# Tuning a nanobody against the methyltransferase RsmD

The target is the 16S rRNA methyltransferase RsmD from Bacillales: MRVISGSRKGTSLKSLPGTSTRPTSDKVKESVFNKIGPYFDGGTVVELFGGSGSIAIEALSRGMEQAIVFEKNPKACAIIKANAEKCRMEECLLIEKRDARQAAAVLKSKEVSIDLLFVDPPYATVEYYDVIKDVIAQGVVAENATIICEHDKHIDLPEHYDTYSQISSAIYGSTAITIYKKRG

The binder starts as this 121-residue nanobody: QVQLVESGGGLVQAGGSLRLSCAASGFTSSSPNTHWYRQAPGKEREWVAAIITLPDSIHYADSVKGRFTISRDNAKNTVYLQMNSLKPEDTAVYYCNVREFYLGFKTTQYWGQGTQVTVSS

The predicted pose of the binder on its target:
């Protein structure tokens, strides 16, 4: 698994055994970032259910300024930390070692404004995506933010989360990527 | 109190060069992130370039890549934008934007007053 583009292009990243890194995963990452970027003029990226942190690291490599990664699994947190250290991003990537469903309260208390939100829960149930409602309700999602959901293609995500609506949905093998933006 | 002062703008013929400066004072952070934006009359503000402290990295908009160079002199708390091979479409007011944050917290932005760049054909 590698950083695909930006300031850390080509850096090898560790993955969590048995839970990540199929050839289609890197292909999905490249396709998503080409659609939402390909480069950014700063801002904050939040990755819920972080895994290896490869999404947050890619966003930082492409011009995001800080990343906050929610991950409760200690082994995954250690991998995220090792990957951030290898990329020299430990001062711009924070690991929040807790359940990502608690993200709304944490982000509100720190007055964070999310510019990119990535959501990829470990289970294929719609209920895990309800954290999106919570972060919007707490007012921590920037007006021009992009919300990206990675999900099983058989899961039907809502057309809307409050004023945020699906603007894209694409299937890559067994995985779908659904993107939300605020509508006027 | 945080202050940003842009300078180095002016009138130049197409193909010429200018060097913009963004002098910063009043920051508590030793190495804030600095962006250059520009705005032509009647148009939306456009991002141009950034020098990011952590990770230590530099980024450019496609429209200026290879022609513009951003750099920093930490001793003077100044960021420069060297603009070469200038074109009439580079005509705009150029704004310095500086950002500070504590990791995991709110980002604060500061803007300079802008410096005019006019490129004649």

The site spans target loops around Asp41, Glu65 and Glu91, strand residues including Gln66 and Leu94, and a helical edge at Lys110. The nanobody meets it with all three CDR loops and some framework. Numbering is sequential along each chain, not an antibody scheme.

Every structure and outcome here is computed, and nothing is measured. Each candidate is built on the running best and compared with it.

## Aspartate in place of Pro55, leucine in place of Arg99

Binder Pro55, in CDR2, rests on target Met89 and Cys92. Arg99, in CDR3, forms a salt bridge with target Glu65 and hydrogen-bonds to the backbone of Asp41.

Computed binding drops sharply, and no reliable pose emerges. Leucine cannot supply arginine's polar bonds, and aspartate brings charge to a nonpolar contact, so either could be responsible.

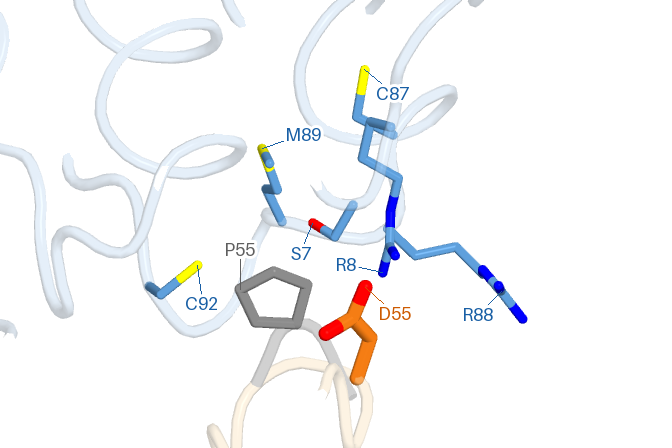
Aspartate at binder position 55, overlaid on the earlier pose near target Met89 and Cys92, with the old side chain gray, the new one orange and target residues blue. Only one of the repeated predictions is pictured each time, with dashes for its possible hydrogen bonds; the discussion ignores those that don't recur across predictions.

## Phenylalanine in place of Ile52, leucine in place of Phe101

Both binder residues, Ile52 in CDR2 and Phe101 in CDR3, lie against target Glu65, and Phe101 also touches Gln66.

The modelled interaction gets stronger, making this the running best. Phe52 reaches target Gly63 as well as Glu65, Leu101 stays on Glu65, and framework Tyr37 adds packing against target Asp41. Redistributing bulk around Glu65 may improve the fit, though neither mutation can be credited alone.

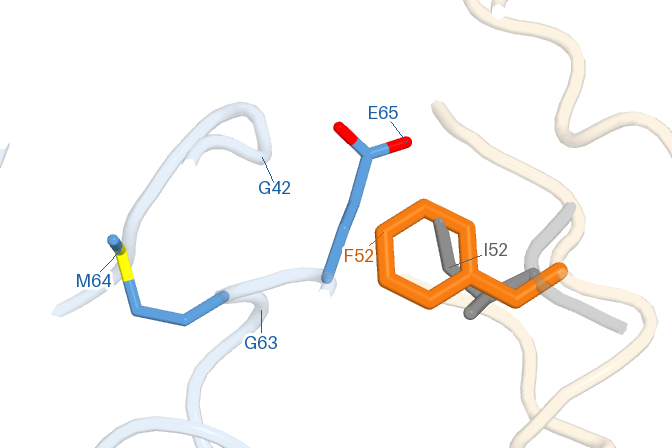
Phenylalanine at position 52, beside target Gly63 and Glu65.

## Threonine in place of Asp56, isoleucine in place of Leu101

Binder Asp56, in CDR2, only grazes target Arg8, while Leu101 sits on Glu65.

The predicted effect is strongly negative, leaving no trustworthy pose. Such modest contacts hardly explain it. Both new residues branch close to the backbone, which might disturb their loops.

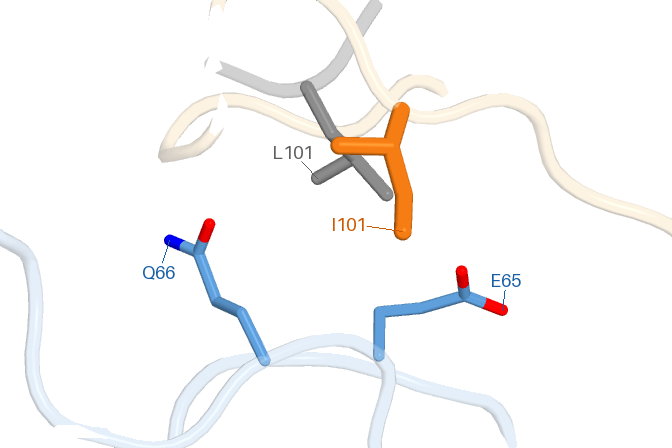
Isoleucine at position 101, near target Glu65 and Gln66.

## Phenylalanine in place of Leu54, lysine in place of Arg99

In CDR2, Leu54 leans on target Glu91. Arg99 links target Asp41 and Glu65.

This pair is predicted to weaken binding greatly. Phe54 still meets Glu91, although binder Leu103 loses that contact, and Lys99 only brushes Arg99's two partners. Positive charge alone seems insufficient: lysine lacks the broad guanidinium group that lets arginine bond in several directions.

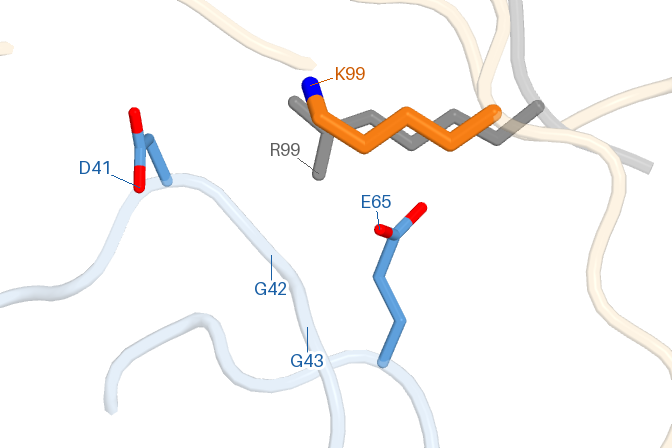
Lysine at position 99, with target Asp41 and Glu65.

## Isoleucine in place of Thr107

Thr107, in the binder's CDR3, makes only glancing contact with target Gln66.

Computed binding goes up, and the mutation is carried forward. Ile107 packs against both Gly43 and Gln66 of the target. It keeps threonine's branched shape while adding nonpolar reach, probably filling space that was underused.

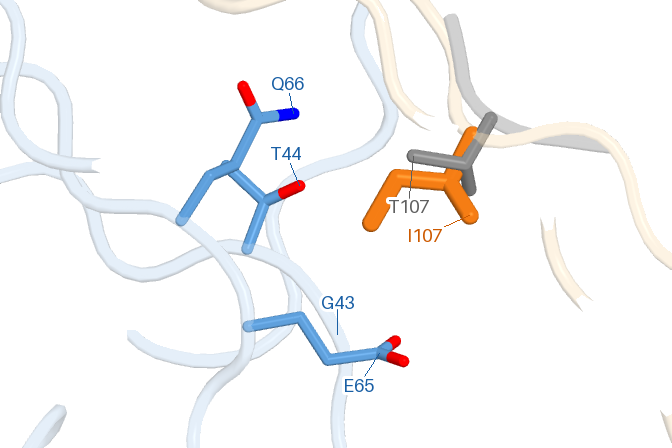
Isoleucine at position 107, next to target Gly43 and Gln66.

## Phenylalanine in place of both Arg99 and Leu101

Arg99 bonds to target Asp41 and Glu65, and Leu101 now rests against Gln66.

The candidate is expected to hurt binding badly and has no dependable pose. A phenyl ring offers neither charge nor hydrogen-bond donors, so position 99 is the likelier cause, especially as the starting design accommodates Phe101.

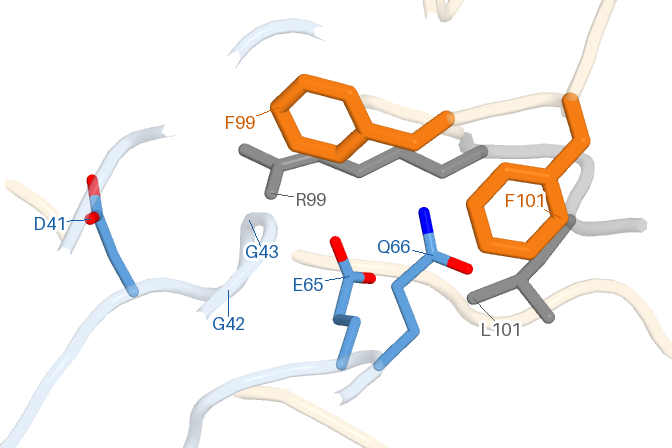
Phenylalanines at positions 99 and 101, overlaid on the earlier pose near target Asp41, Glu65 and Gln66.

## Phenylalanine in place of Leu101, leucine in place of Phe105

Leu101 touches target Gln66. Further along CDR3, Phe105 hydrogen-bonds to Gln66 through its backbone and packs against target Lys110.

Computed binding is essentially unchanged, so the running best stays. Leu105 keeps both interactions and Phe101 covers Glu65 and Gln66, while binder Lys106 loses its backbone bond to Lys110. Position 105 apparently does not need a ring.

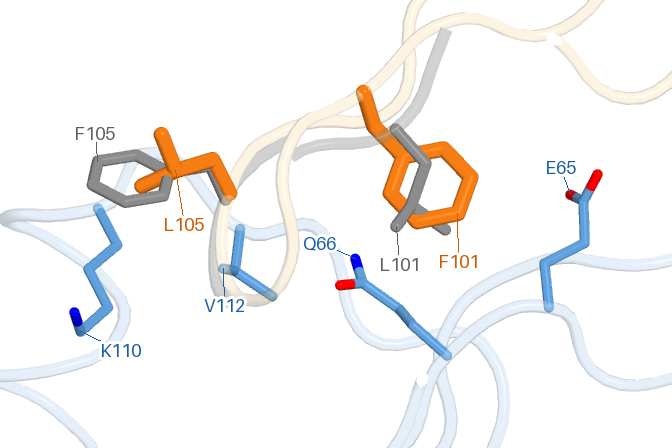
Phenylalanine at 101 and leucine at 105, with target Glu65, Gln66 and Lys110.

## Arginine in place of Lys106

Binder Lys106, in CDR3, shares a backbone-to-backbone hydrogen bond with target Lys110 and lies against Glu111.

The predicted effect is neutral, and the mutation is not kept. Arg106 preserves both contacts and adds a hydrogen bond to the Glu111 backbone. That bond may simply replace one to water.

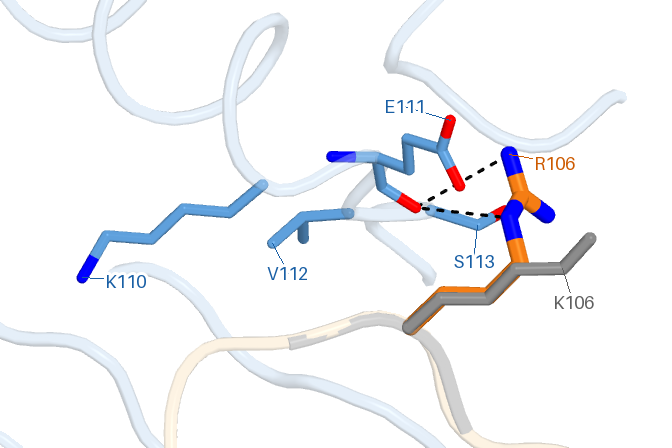
Arginine at position 106, alongside target Lys110 and Glu111.

## Arginine in place of Tyr102

Tyr102, also in CDR3, scarcely reaches target Gln66.

The modelled interaction holds steady, as does the running best. Arg102 is equally distant, suggesting that this side chain faces mostly solvent.

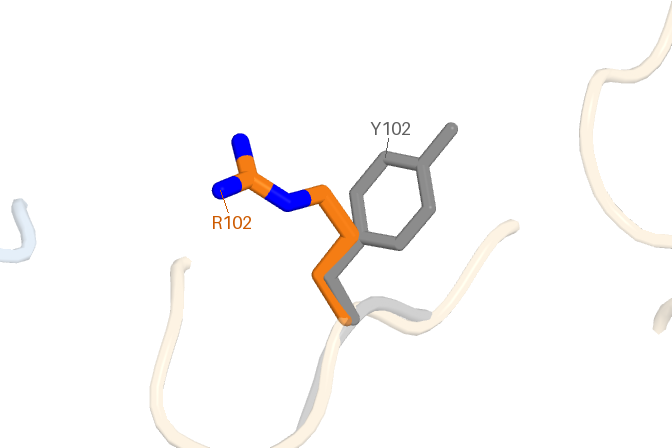
Arginine at position 102, with no target residue near enough to draw.

## Tyrosine in place of both Pro55 and Arg99

Pro55 contacts target Cys92, while Arg99 engages Asp41 and Glu65.

Computed binding goes far down, with no convincing pose. Tyrosine cannot recreate the salt bridge at 99 and may be too bulky at 55. Their separate costs are unknown.

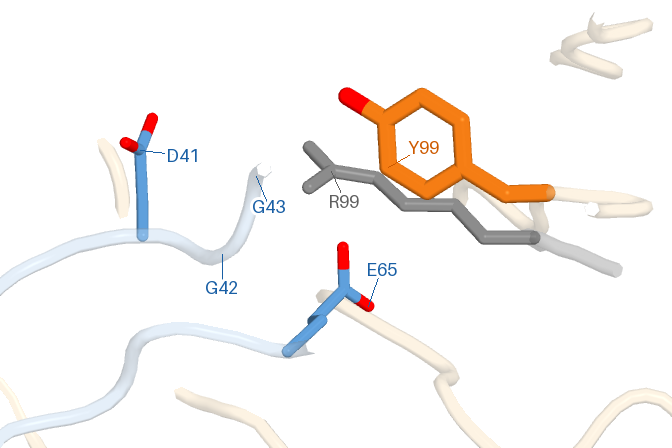
Tyrosine at position 99, overlaid on the earlier pose near target Asp41 and Glu65.

## Valine in place of Asp56, leucine in place of Phe105

Asp56 sits at the fringe of target Arg8, and Phe105 contacts target Gln66 and Lys110.

The modelled interaction gets much weaker, and the pose becomes uncertain. Leu105 is tolerated in an earlier candidate, so suspicion falls on Val56. Like threonine, valine is uncharged and branched near the backbone. Aspartate may support the CDR2 turn or favor the nearby Arg8, though its sparse contacts establish neither.

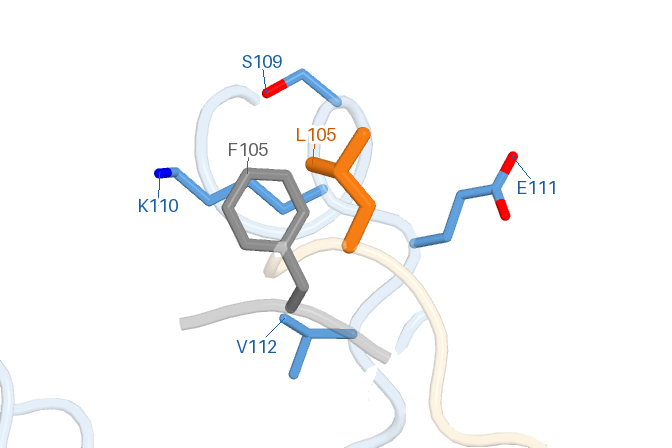
Leucine at position 105, overlaid on the earlier pose near target Lys110 and Val112.

## Methionine in place of Leu101, arginine in place of Gly104

Both CDR3 residues meet target Gln66, Leu101 by packing and Gly104 through a backbone hydrogen bond.

The predicted effect is negative, and the pair is dropped. Met101 touches Glu65 and Gln66, but Arg104 loses the bond and only skims target Ser109 and Lys110. Binder Leu103 also leaves target Cys92, Leu93 and Leu94. New contacts elsewhere, including a salt bridge from binder Lys106 to target Glu111, do not compensate. The loop may need glycine's flexibility to seat Leu103.

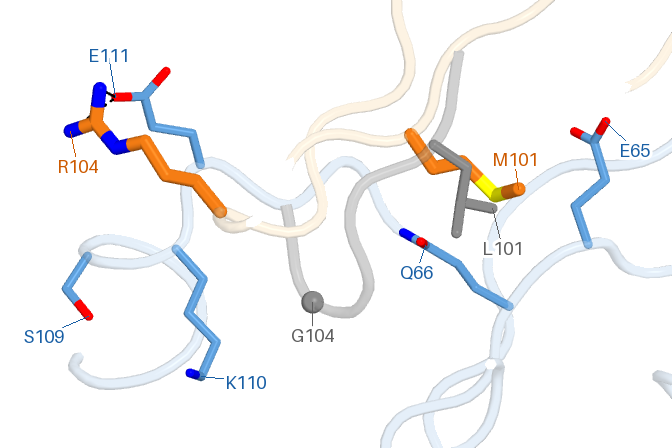
Methionine at 101 and arginine at 104, with target Glu65, Gln66, Ser109 and Lys110.

## Leucine in place of Phe52, alanine in place of Ser57

Phe52 covers target Gly63 and Glu65. Ser57, also in CDR2, is marginally in contact with target Ser7.

Together they are predicted to strengthen binding, and this becomes the running best. Leu52 keeps only Glu65, and Ala57 lightly touches target Ser7 and Arg8. Meanwhile, binder Pro55 gains packing against target Glu65 and Met89. Smaller neighbors may let the loop settle closer, but the two contributions cannot be separated.

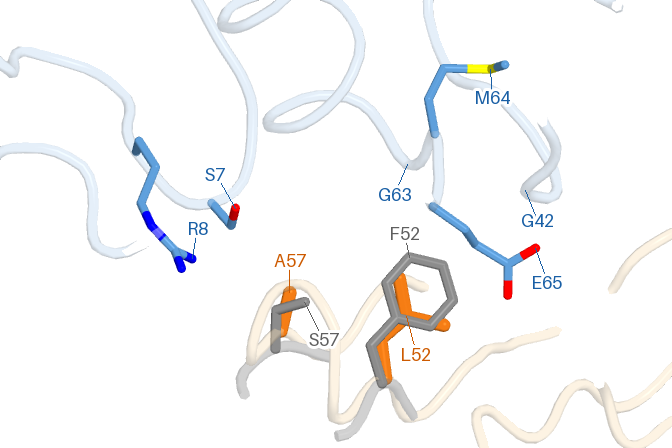
Leucine at 52 and alanine at 57, with target Ser7, Arg8, Gly63 and Glu65.

## Phenylalanine in place of Leu54, arginine in place of Ile107

Leu54 lies against target Glu91, and Ile107 against Gly43 and Gln66.

Computed binding goes down, so neither is kept. Phe54 retains Glu91. Arg107 keeps Gly43 and forms a salt bridge with target Asp115, but gives up Gln66, which binder Leu103 picks up. Binder Tyr37 loses packing on target Asp41, as do Pro55 and Arg99 on Glu65. The outlying salt bridge may come at the expense of central fit, although Phe54 could also be responsible.

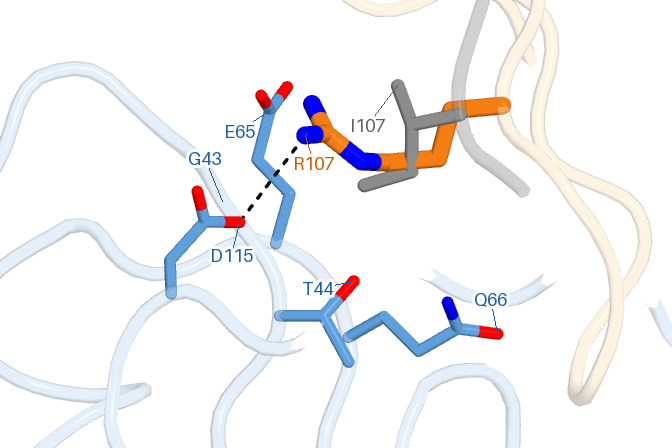
Arginine at position 107, among target Gly43, Gln66 and Asp115.

## Phenylalanine in place of Arg99, methionine in place of Leu103

Arg99 bonds to target Asp41 and Glu65 and also packs on the latter. Leu103, in CDR3, nestles against target Cys92, Leu93 and Leu94.

A large loss of binding is predicted, without a credible pose. Removing arginine's bonds is again the plausible cause, which leaves methionine's own effect unclear.

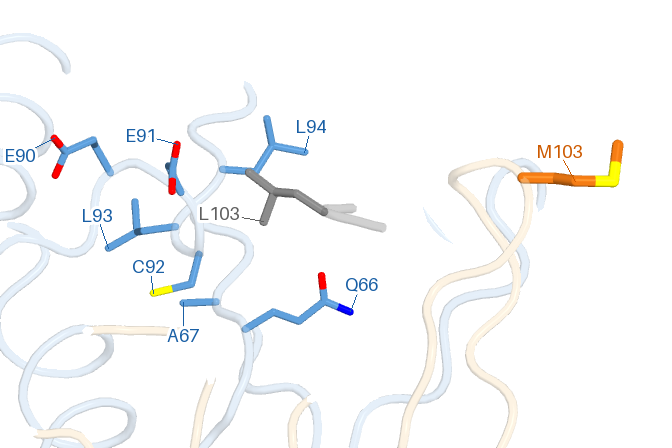
Methionine at position 103, overlaid on the earlier pose near target Cys92, Leu93 and Leu94.

## Arginine in place of Tyr102, lysine in place of Phe105

Tyr102 hardly meets target Gln66, whereas Phe105 has its backbone bond there and packs on target Lys110.

Computed binding stays about level, and the running best stands. Arg102 remains peripheral. Lys105 keeps the backbone bond but leaves Lys110, and binder Lys106 loses its contacts with target Lys110 and Glu111. Binder Leu103 gains target Glu91, while Arg99 packs less on Glu65. The Lys110 edge seems to contribute little.

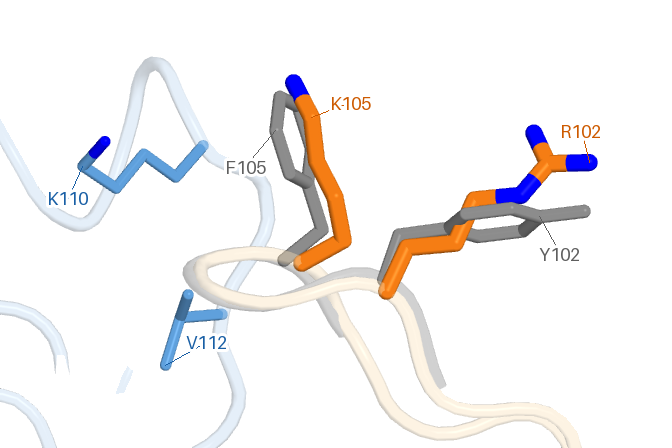
Arginine at 102 and lysine at 105, with target Lys110 and Val112.

## Lysine in place of Pro55

Binder Pro55 now fits among target Leu60, Glu65, Met89 and Cys92.

This single mutation is expected to hurt severely. Lys55 finds no stable contact. Binder Tyr37 loses packing on target Asp41, Leu101 leaves Glu65, and Asp56 loses a backbone hydrogen bond to target Arg8, with only scattered gains elsewhere. A long, charged chain probably suits this mostly nonpolar hollow poorly, and proline's rigidity may also shape CDR2.

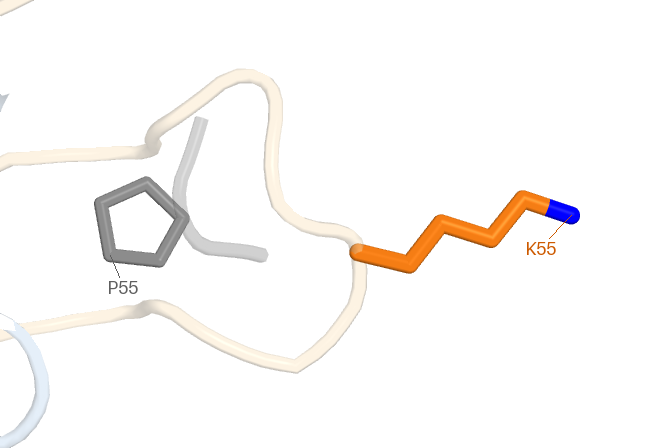
Lysine at position 55, with the old binder overlaid on the new pose and no target residue close enough to draw.

## Tyrosine in place of Leu101, phenylalanine in place of Leu103

Leu101 rests on target Glu65 and Gln66, and Leu103 on Cys92, Leu93 and Leu94.

The modelled interaction gets weaker, and the pair is set aside. Tyr101 hydrogen-bonds to the Glu65 backbone and packs on Gln66, while Phe103 adds target Glu91 to leucine's contacts. These contacts do not explain the decline, though two added rings might strain the loop.

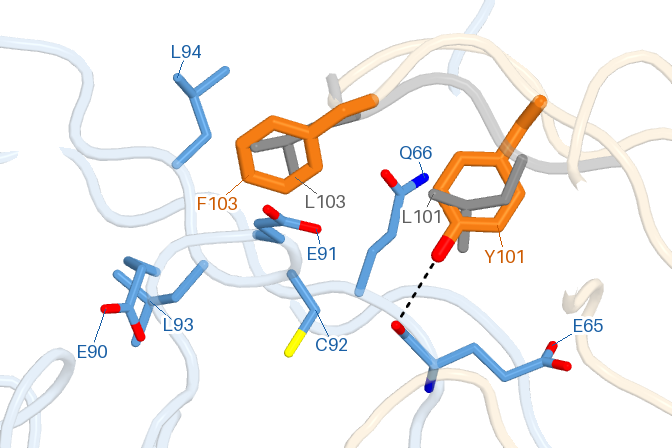
Tyrosine at 101 and phenylalanine at 103, with target Glu65, Gln66 and Glu91 through Leu94.

## The overall best design

The best design has leucine in place of both Ile52 and Phe101, alanine in place of Ser57, and isoleucine in place of Thr107. Its predicted binding is far stronger than the start's, and its interface is modelled with confidence.

Its sequence is: QVQLVESGGGLVQAGGSLRLSCAASGFTSSSPNTHWYRQAPGKEREWVAAILTLPDAIHYADSVKGRFTISRDNAKNTVYLQMNSLKPEDTAVYYCNVRELYLGFKITQYWGQGTQVTVSS

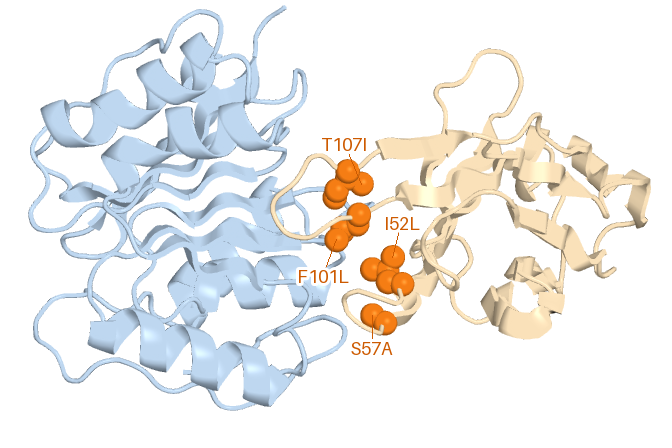
The final complex, with the target pale blue, the binder pale orange and the side chains that differ from the start as orange spheres.

## What this target wants from a binder

The predictions favor a polar center on target Asp41 and Glu65, served by binder Asn33, His35, Tyr37 and Arg99. Every candidate replacing Arg99 fares far worse, even with lysine, although each carries a second mutation.

Around that center, they favor compact nonpolar side chains: proline at 55 against target Leu60, Met89 and Cys92, leucine at 103 against Cys92 through Leu94, and isoleucine at 107 over Gly43 and Gln66. Pro55 and Ile107 have the support of single mutations. Leucines at 52 and 101 fit beside target Glu65, with the small Ala57 nearby, though these arrive in paired changes.

The predictions also favor keeping binder Asp56 and the backbone bonds from Gly104 and position 105 to target Gln66. The side chains at 102, 105 and 106 tolerate the changes tried. Avoid charge or bulk at 55, be wary of rings at 54 and 103, and do not assume that an extra peripheral hydrogen bond or salt bridge improves predicted binding.